# Reshaping a nanobody against a ferritin/DPS domain protein

The surface this nanobody covers, on a ferritin/DPS domain-containing protein from Eubacteriales, is mostly helical and bordered by a long loop. It mixes nonpolar patches with many acidic side chains and a few basic ones.

Target sequence: MTFEEKIKALNDLAIAWYSTSQADAIHEAIFRGQGLGKFADHCKEEAEEELEEAKKCTARVIALGGKPEYGFIPQEIHNDPKELLERWYKEFTEGGIASMNQLACSLADDAITRKMVEEFVAGEEGHCAWVAKHLAIIEKLGYDNYLLEMMDI

Starting nanobody: DVQLVESGGGLVQPGGSLRLSCAASGFTFDYGNMGWFRQAPGKEREFIGTISWYGRSAWYAVSEKGRFTISRDNSKNTLYLQMNSLRPEDTAVYYCARSGGYRFPFFFEYWGQGTLVTVSS

Predicted complex (target, then binder):
Amino acid sequence: MTFEEKIKALNDLAIAWYSTSQADAIHEAIFRGQGLGKFADHCKEEAEEELEEAKKCTARVIALGGKPEYGFIPQEIHNDPKELLERWYKEFTEGGIASMNQLACSLADDAITRKMVEEFVAGEEGHCAWVAKHLAIIEKLGYDNYLLEMMDI
Amino acid sequence: DVQLVESGGGLVQPGGSLRLSCAASGFTFDYGNMGWFRQAPGKEREFIGTISWYGRSAWYAVSEKGRFTISRDNSKNTLYLQMNSLRPEDTAVYYCARSGGYRFPFFFEYWGQGTLVTVSS
Repeated sequence: MTFEEKIKALNDLAIAWYSTSQADAIHEAIFRGQGLGKFADHCKEEAEEELEEAKKCTARVIALGGKPEYGFIPQEIHNDPKELLERWYKEFTEGGIASMNQLACSLADDAITRKMVEEFVAGEEGHCAWVAKHLAIIEKLGYDNYLLEMMDI
Repeated sequence: DVQLVESGGGLVQPGGSLRLSCAASGFTFDYGNMGWFRQAPGKEREFIGTISWYGRSAWYAVSEKGRFTISRDNSKNTLYLQMNSLRPEDTAVYYCARSGGYRFPFFFEYWGQGTLVTVSS
């Protein structure tokens, strides 16, 4: 990748993950307000991890001598855990993780940025596994029983 | 609803140039990355490149670098692919795509129906 291509890719990731961090903080509040505290705890963890990953992208832009960019990508806010799980699963499995792997491959000449992106791929795969497990549990137990298990009231 | 309509495909001689257009509509937000893909007969869909919503630098597949240029006019909601030094192996259906993924800016959710480019003498 050229210098400009790399800086734009890192800024695009940062803007996306700053945006999803805010959305997942909102999801935490929504689901905690519904009494689904175990599901809300996961949203909190996601929001914190996404913010940290966004910061790493911005720090790398600066380390490379690029200009960090401010932006926001509007997010869908879901009031239903199953809808959110299904949206996440779609993004992970229908090209999202694969797109990150392709970015890592394009960074063959920058080991530090490539390693950072490879660590992101590993993290996203872990999140995908968590989502897949929860969707499987919903299928096995039924959604009402799943929601009962996610309560903390 | 997001809709993407490609145009500008056709028959072109080897070594020639062609500019494809993608008219986008149904956008409530100007924040999606856009990209170009192609699919040759009997082959899997191949990534050409992507351009950020900022309309500046594009990221290209290594194999296509130097011959193809992606540009974007946000005021017209239009994406362009300038193709130069065309070869018979560039014969394919060319697709415009837009990111709809909120987590992955390089994940493309919305697709046009494609426009055929034939490179033949």

Every structure and every effect on binding here comes from computation, not experiment. Numbering runs sequentially along each chain, without an antibody scheme. Each mutant is built from and compared with the current lead, initially the starting nanobody, whose binding loops are CDR1, CDR2 and CDR3.

## 1. N33->R and R103->Y

Binder N33, in CDR1, hydrogen-bonds to target D12, while R103, in CDR3, forms salt bridges with target E46, E50 and E124. For this binder, the pair of swaps is predicted to hinder binding. No reliable pose emerges. Losing the positive charge beside those glutamates may contribute, but neither swap is tested alone.

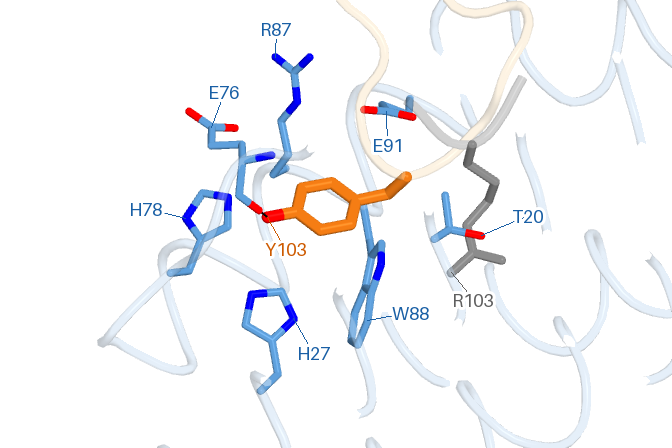
Binder R103->Y near target T20, H27, W88 and E91, with the old side chain gray, the new one orange and target residues blue. Here and below, any dashes link polar atoms that lie close in one sampled model; the text follows the consensus of the predictions, so the two can differ.

## 2. Y54->N, W59->M and P105->M

In CDR2, Y54 rests against target I15, and W59 grazes target E5 and S106. CDR3's P105 lies on target D12, L13 and A16. The computed verdict is reduced binding. The pose is uncertain, though losing two aromatic rings and proline's backbone restraint could loosen the fit.

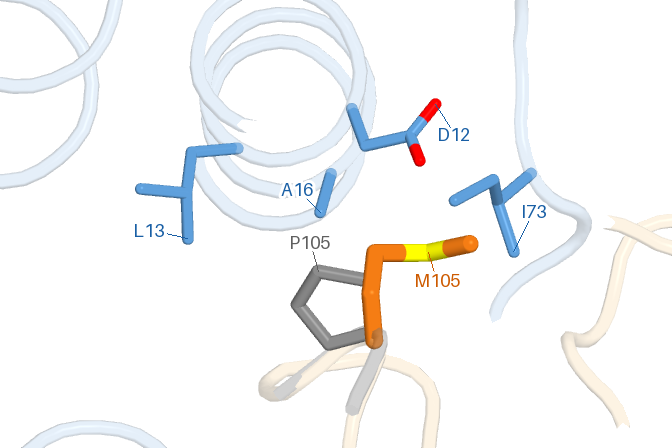
Binder P105->M beside target D12, L13, A16 and I73.

## 3. Y31->F and F104->P

Binder Y31, in CDR1, touches target P74, and F104, in CDR3, nestles among target E91, F92, G96, M100 and E124. Binding-wise, this mutant is predicted to be severely impaired. It cannot be placed with confidence. Y31->F removes only a hydroxyl, whereas F104->P removes an aromatic ring and a backbone NH, making it the likelier, though unproven, cause.

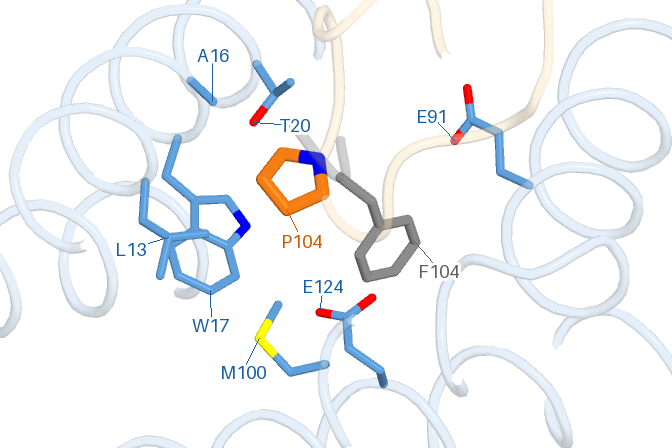
Binder F104->P with target W17, E91, M100 and E124.

## 4. S52->M and F106->V

Binder S52, in CDR2, brushes target K8 and D12, while F106, in CDR3, covers target A9, D12 and L13. My guess, from the prediction, is that these swaps weaken binding. The geometry is unresolved, but valine may be too short to cover that helical patch.

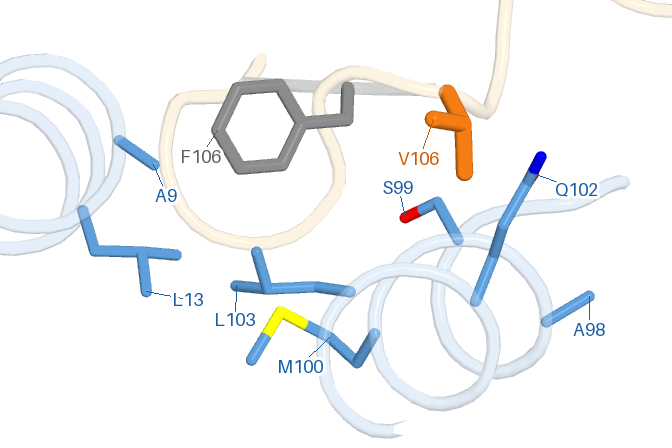
Binder F106->V, laid onto the earlier pose, near target A9, L13, M100 and L103.

## 5. S52->K and W59->H

Both CDR2 residues make only glancing contact, S52 with target K8 and D12, and W59 with target E5 and S106. These swaps in the binder leave predicted binding to the target as is.

K52 forms salt bridges with target D12 and E69, and H59 leans on target K8, but binder N33 loses its hydrogen bond to D12. Gains and losses may cancel, and the starting nanobody remains the current lead.

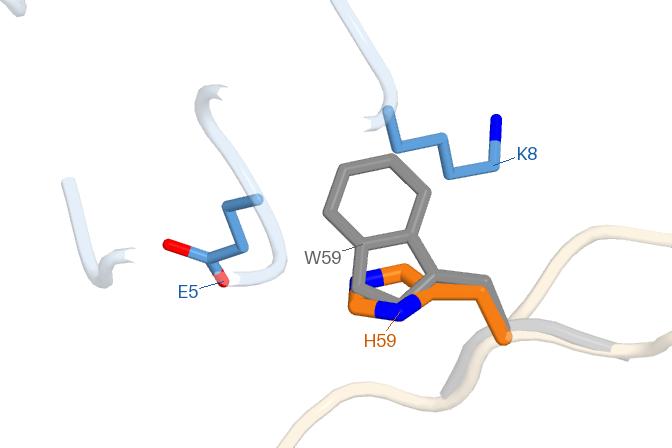
Binder W59->H beside target E5 and K8, with the old binder laid onto the new pose.

## 6. G100->L, G101->K and F104->Y

In CDR3, G100's backbone hydrogen-bonds to target R87, G101 skims target R87 and E91, and F104 sits by target F92, G96 and M100. For this binder, the three swaps are expected to hinder binding. No dependable pose results. Replacing both glycines could crowd or stiffen the loop, and tyrosine's hydroxyl may fit poorly.

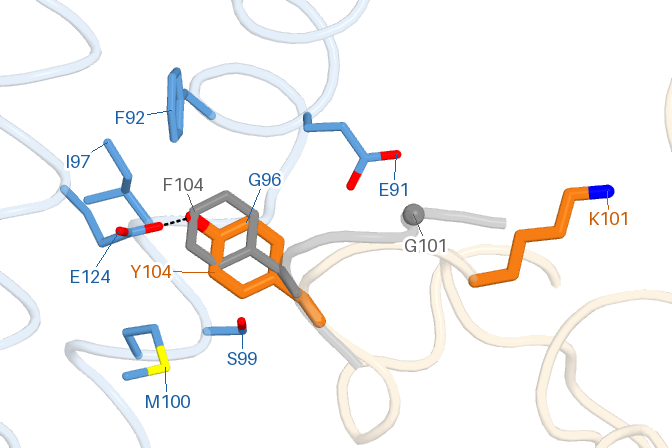
Binder F104->Y and G101->K with target E91, F92, M100 and E124.

## 7. Y31->A, F104->D and P105->L

Binder Y31 meets target P74, F104 contacts a site including target E91, F92 and E124, and P105 adjoins target L13 and A16. The modelled verdict is greatly reduced binding. Placement is uncertain, but aspartate would plausibly be repelled by the glutamates, and the other swaps may cost packing.

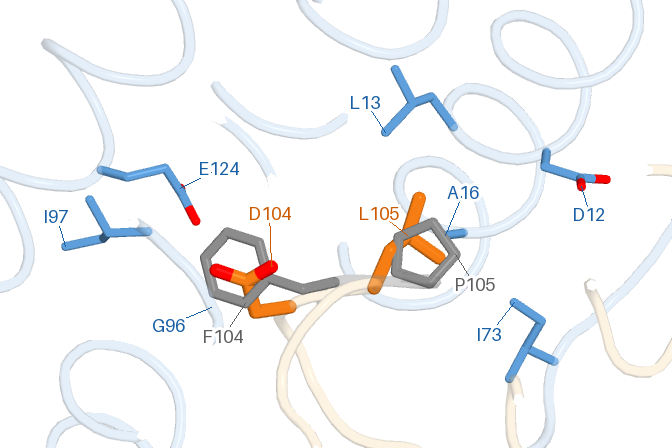
Binder F104->D and P105->L near target L13, A16, G96 and E124.

## 8. R56->N, R103->W and P105->T

Binder R56, in CDR2, has no lasting target contact. R103 pairs with the target's glutamate cluster, and P105 rests on target D12, L13 and A16. Binding-wise, the mutant is computed to be heavily impaired. No trustworthy pose shows why, though lost charge, added bulk and a less restrained loop are all candidates.

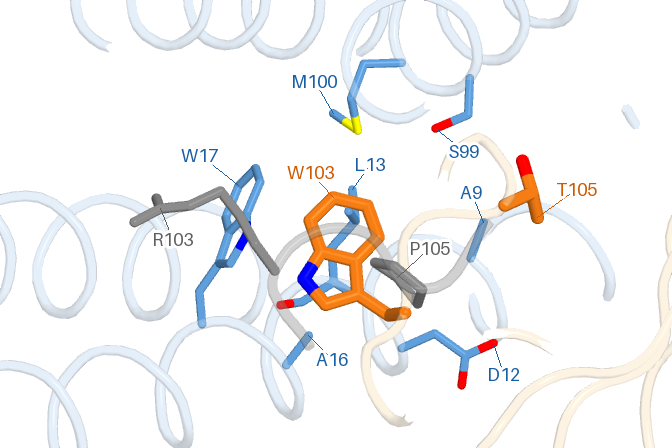
Binder R103->W and P105->T, laid onto the earlier pose, with target D12, L13, A16 and W17.

## 9. Y31->R, R56->K and G101->E

Binder Y31 touches target P74, R56 has no stable partner, and G101 lightly meets target R87 and E91. Going by the calculation, my guess is that these swaps weaken binding. The new contacts are unclear, but E101 might be repelled by target E91. The current lead is still the starting nanobody.

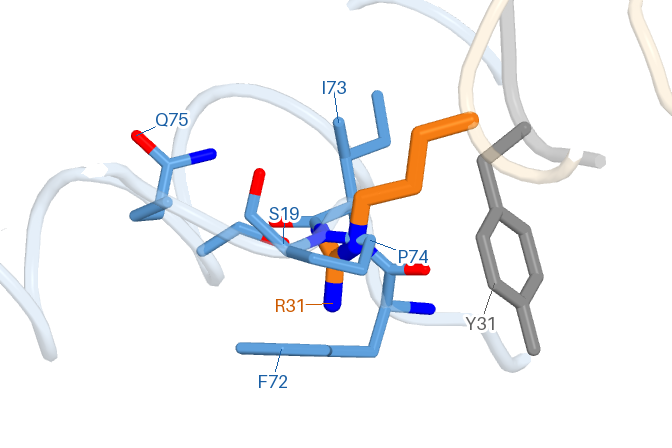
Binder Y31->R, laid onto the earlier pose, beside target F72, I73, P74 and Q75.

## 10. Y102->G and F106->Y

In CDR3, Y102 lies against target P74, Q75, E76 and R87, hydrogen-bonding to E76 and, through its backbone, to target E91. F106 covers target A9, D12 and L13. Together, these swaps in the binder strengthen predicted binding, and this mutant becomes the current lead.

G102's backbone hydrogen-bonds to target T20, Q75 and the backbone of P74, suggesting that glycine lets CDR3 settle against the target's loop. Y106 hydrogen-bonds to target D12, while binder N33 loses that bond. Binder F47 and F107 gain contact with target Q102 and K90, respectively. Either swap, or both, could supply the benefit.

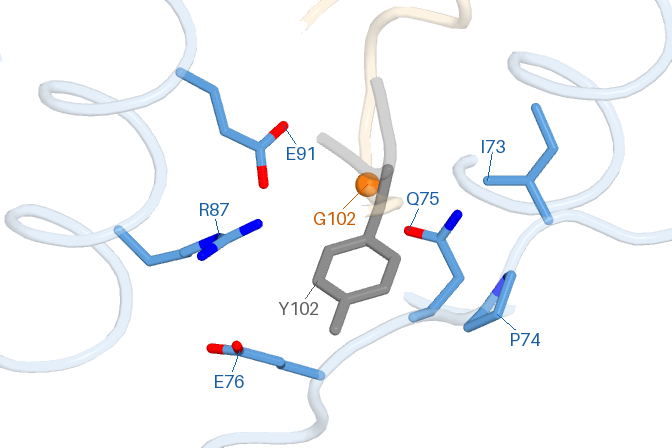
Binder Y102->G with target P74, Q75, E76, R87 and E91.

## 11. R103->Y and F104->T

Binder R103 bridges to target E46, E50 and E124, and F104 occupies the site around target F92 and M100. For this binder, the pair is predicted to be roughly binding-neutral, so it is not carried forward.

Y103 fits against target T20, D24, L84, W88 and E91 and hydrogen-bonds to target H27. T104 hydrogen-bonds to target E91 while still touching F92, G96 and E124. These contacts may offset the lost salt bridges. Mutant 1 also carries R103->Y, so the background or companion swap appears to matter.

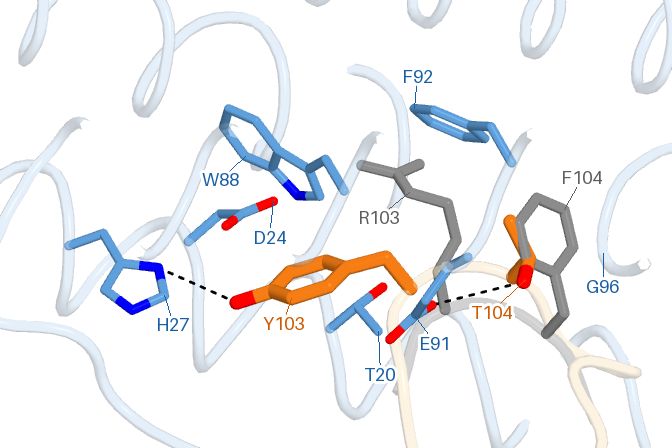
Binder R103->Y and F104->T among target T20, D24, H27, W88, E91 and F92.

## 12. N33->S and R103->K

Binder N33 now only grazes target K8 and D12, while R103 engages target E46, E50 and E124. The predicted verdict is reduced binding.

S33 makes no persistent contact. K103 keeps the bridges to target E46 and E50 but loses E124. Lysine's compact charged tip may span the cluster less well than arginine's broad guanidinium, although N33->S could share the blame.

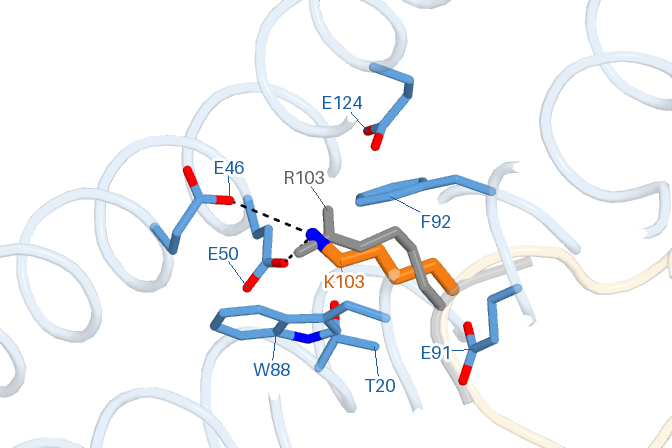
Binder R103->K with target E46, E50, E91 and E124.

## 13. F29->N, G102->Y and Y106->F

Binder F29, in CDR1, has no regular target partner. G102 hydrogen-bonds to target T20, P74 and Q75, and Y106 to target D12. Binding-wise, this mutant is modelled as impaired.

Y102 returns to target Q75, E76 and R87, and F106 touches target L13 and L103 without bonding to D12. Undoing the swaps of mutant 10 probably explains the decline, though F29->N might also disturb CDR1.

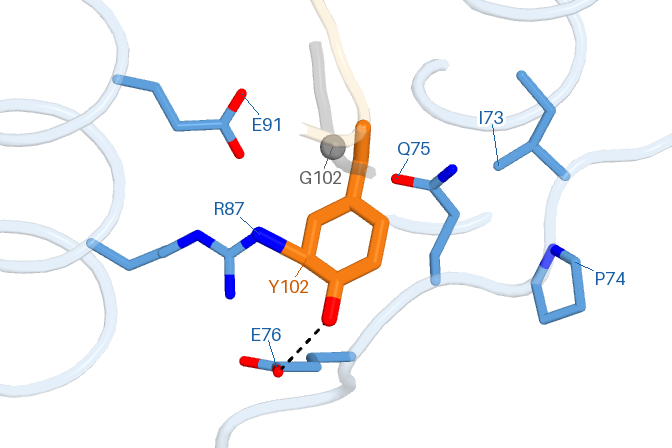
Binder G102->Y near target P74, Q75, E76 and R87.

## 14. A58->N, P105->Y and Y106->N

Binder A58, in CDR2, just reaches target E5. P105 sits on target D12, L13 and A16, and Y106 hydrogen-bonds to that same aspartate. The computed verdict is sharply reduced binding. No convincing pose is found. Tyrosine may crowd proline's site, while asparagine at 106 may fall short of the helix.

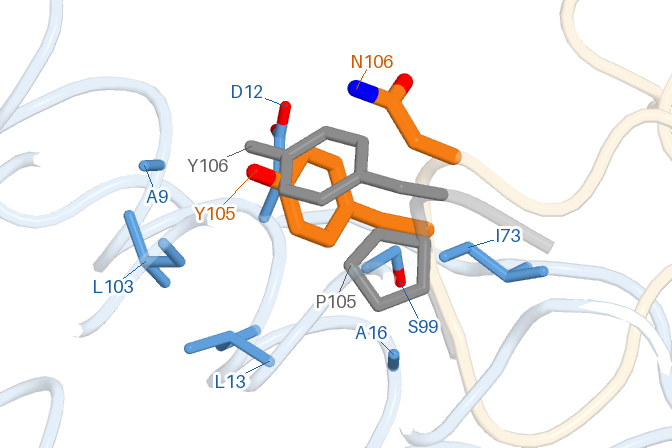
Binder P105->Y and Y106->N beside target A9, D12, L13 and A16.

## 15. R56->K and F107->Y

Binder R56 lacks a consistent contact, and F107, in CDR3, lies along target K90, E91 and E94. My guess, following the model, is that these swaps leave binding about unchanged, and neither is kept.

Y107 hydrogen-bonds to target K90 and adds contact with G95 and G96, while K56 stays unengaged. Binder F47 and W59 lose contacts around target Q102, perhaps cancelling the gain.

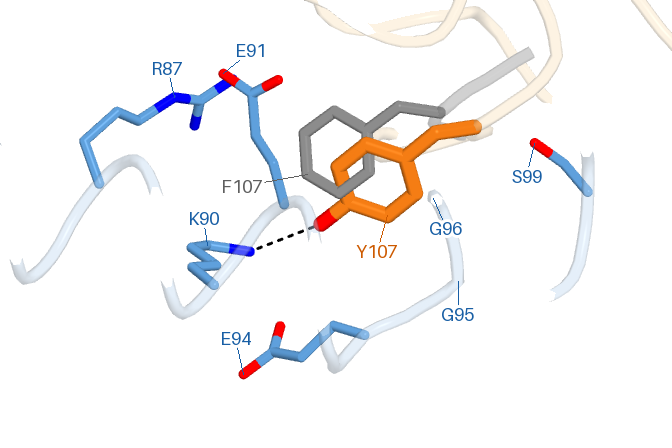
Binder F107->Y with target K90, E91, E94, G95 and G96.

## 16. G32->Y, G55->S and R56->K

Binder G32, in CDR1, and G55 and R56, in CDR2, make no sustained contact with the target. These swaps in the binder strengthen predicted binding, and all are carried forward.

Y32 rests on target P74, S55 brushes target K8 and E69, and K56 remains free. Binder Y31 now meets target F72, while binder W53 touches target G71 and hydrogen-bonds to F72's backbone. A broader hold on the target's loop is the likely reason, though no swap is isolated.

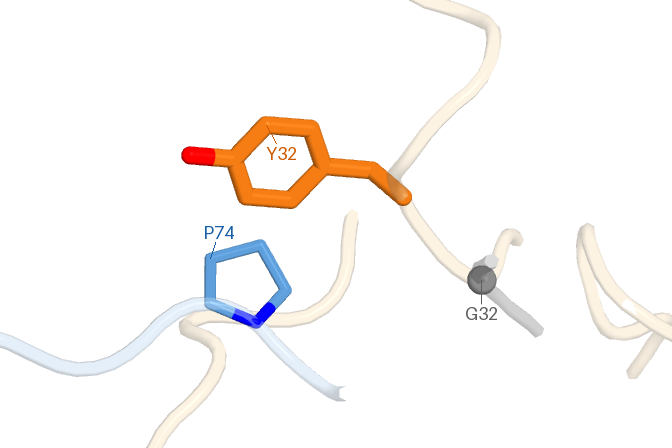
Binder G32->Y beside target P74.

## The final design and what this target wants

Mutant 16 is the overall best, carrying G32->Y, G55->S, R56->K, Y102->G and F106->Y. Its predicted binding is far better than the starting nanobody's, with moderate confidence in the modelled interface.

Final nanobody: DVQLVESGGGLVQPGGSLRLSCAASGFTFDYYNMGWFRQAPGKEREFIGTISWYSKSAWYAVSEKGRFTISRDNSKNTLYLQMNSLRPEDTAVYYCARSGGGRFPYFFEYWGQGTLVTVSS

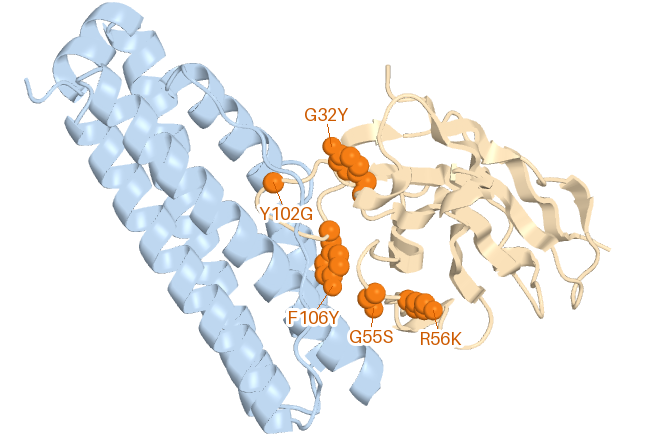
The whole final complex, with the target pale blue, the binder pale orange and side chains that differ from the start as orange spheres.

The predictions favor an interface centered on CDR3. Binder R103 supplies positive charge to target E46, E50 and E124, F104 offers a nonpolar ring to target F92 and M100, and P105 fits against target L13 and A16. Tyrosine at 103 with threonine at 104 is a comparable alternative. Glycine at 102, bonding through its backbone, and tyrosine at 106, bonding to target D12, are favored as a pair. An aromatic residue at 107 and binder E109, paired with target R87 and K90, complete this region.

Around that core, the predictions favor aromatic side chains at binder positions 31, 32, 53 and 54, covering the target's loop from G71 to P74. They argue against proline or aspartate at 104, replacing P105, small side chains at 106 and charged ones at 101. Each warning comes from combined swaps, so none establishes the effect of a single change.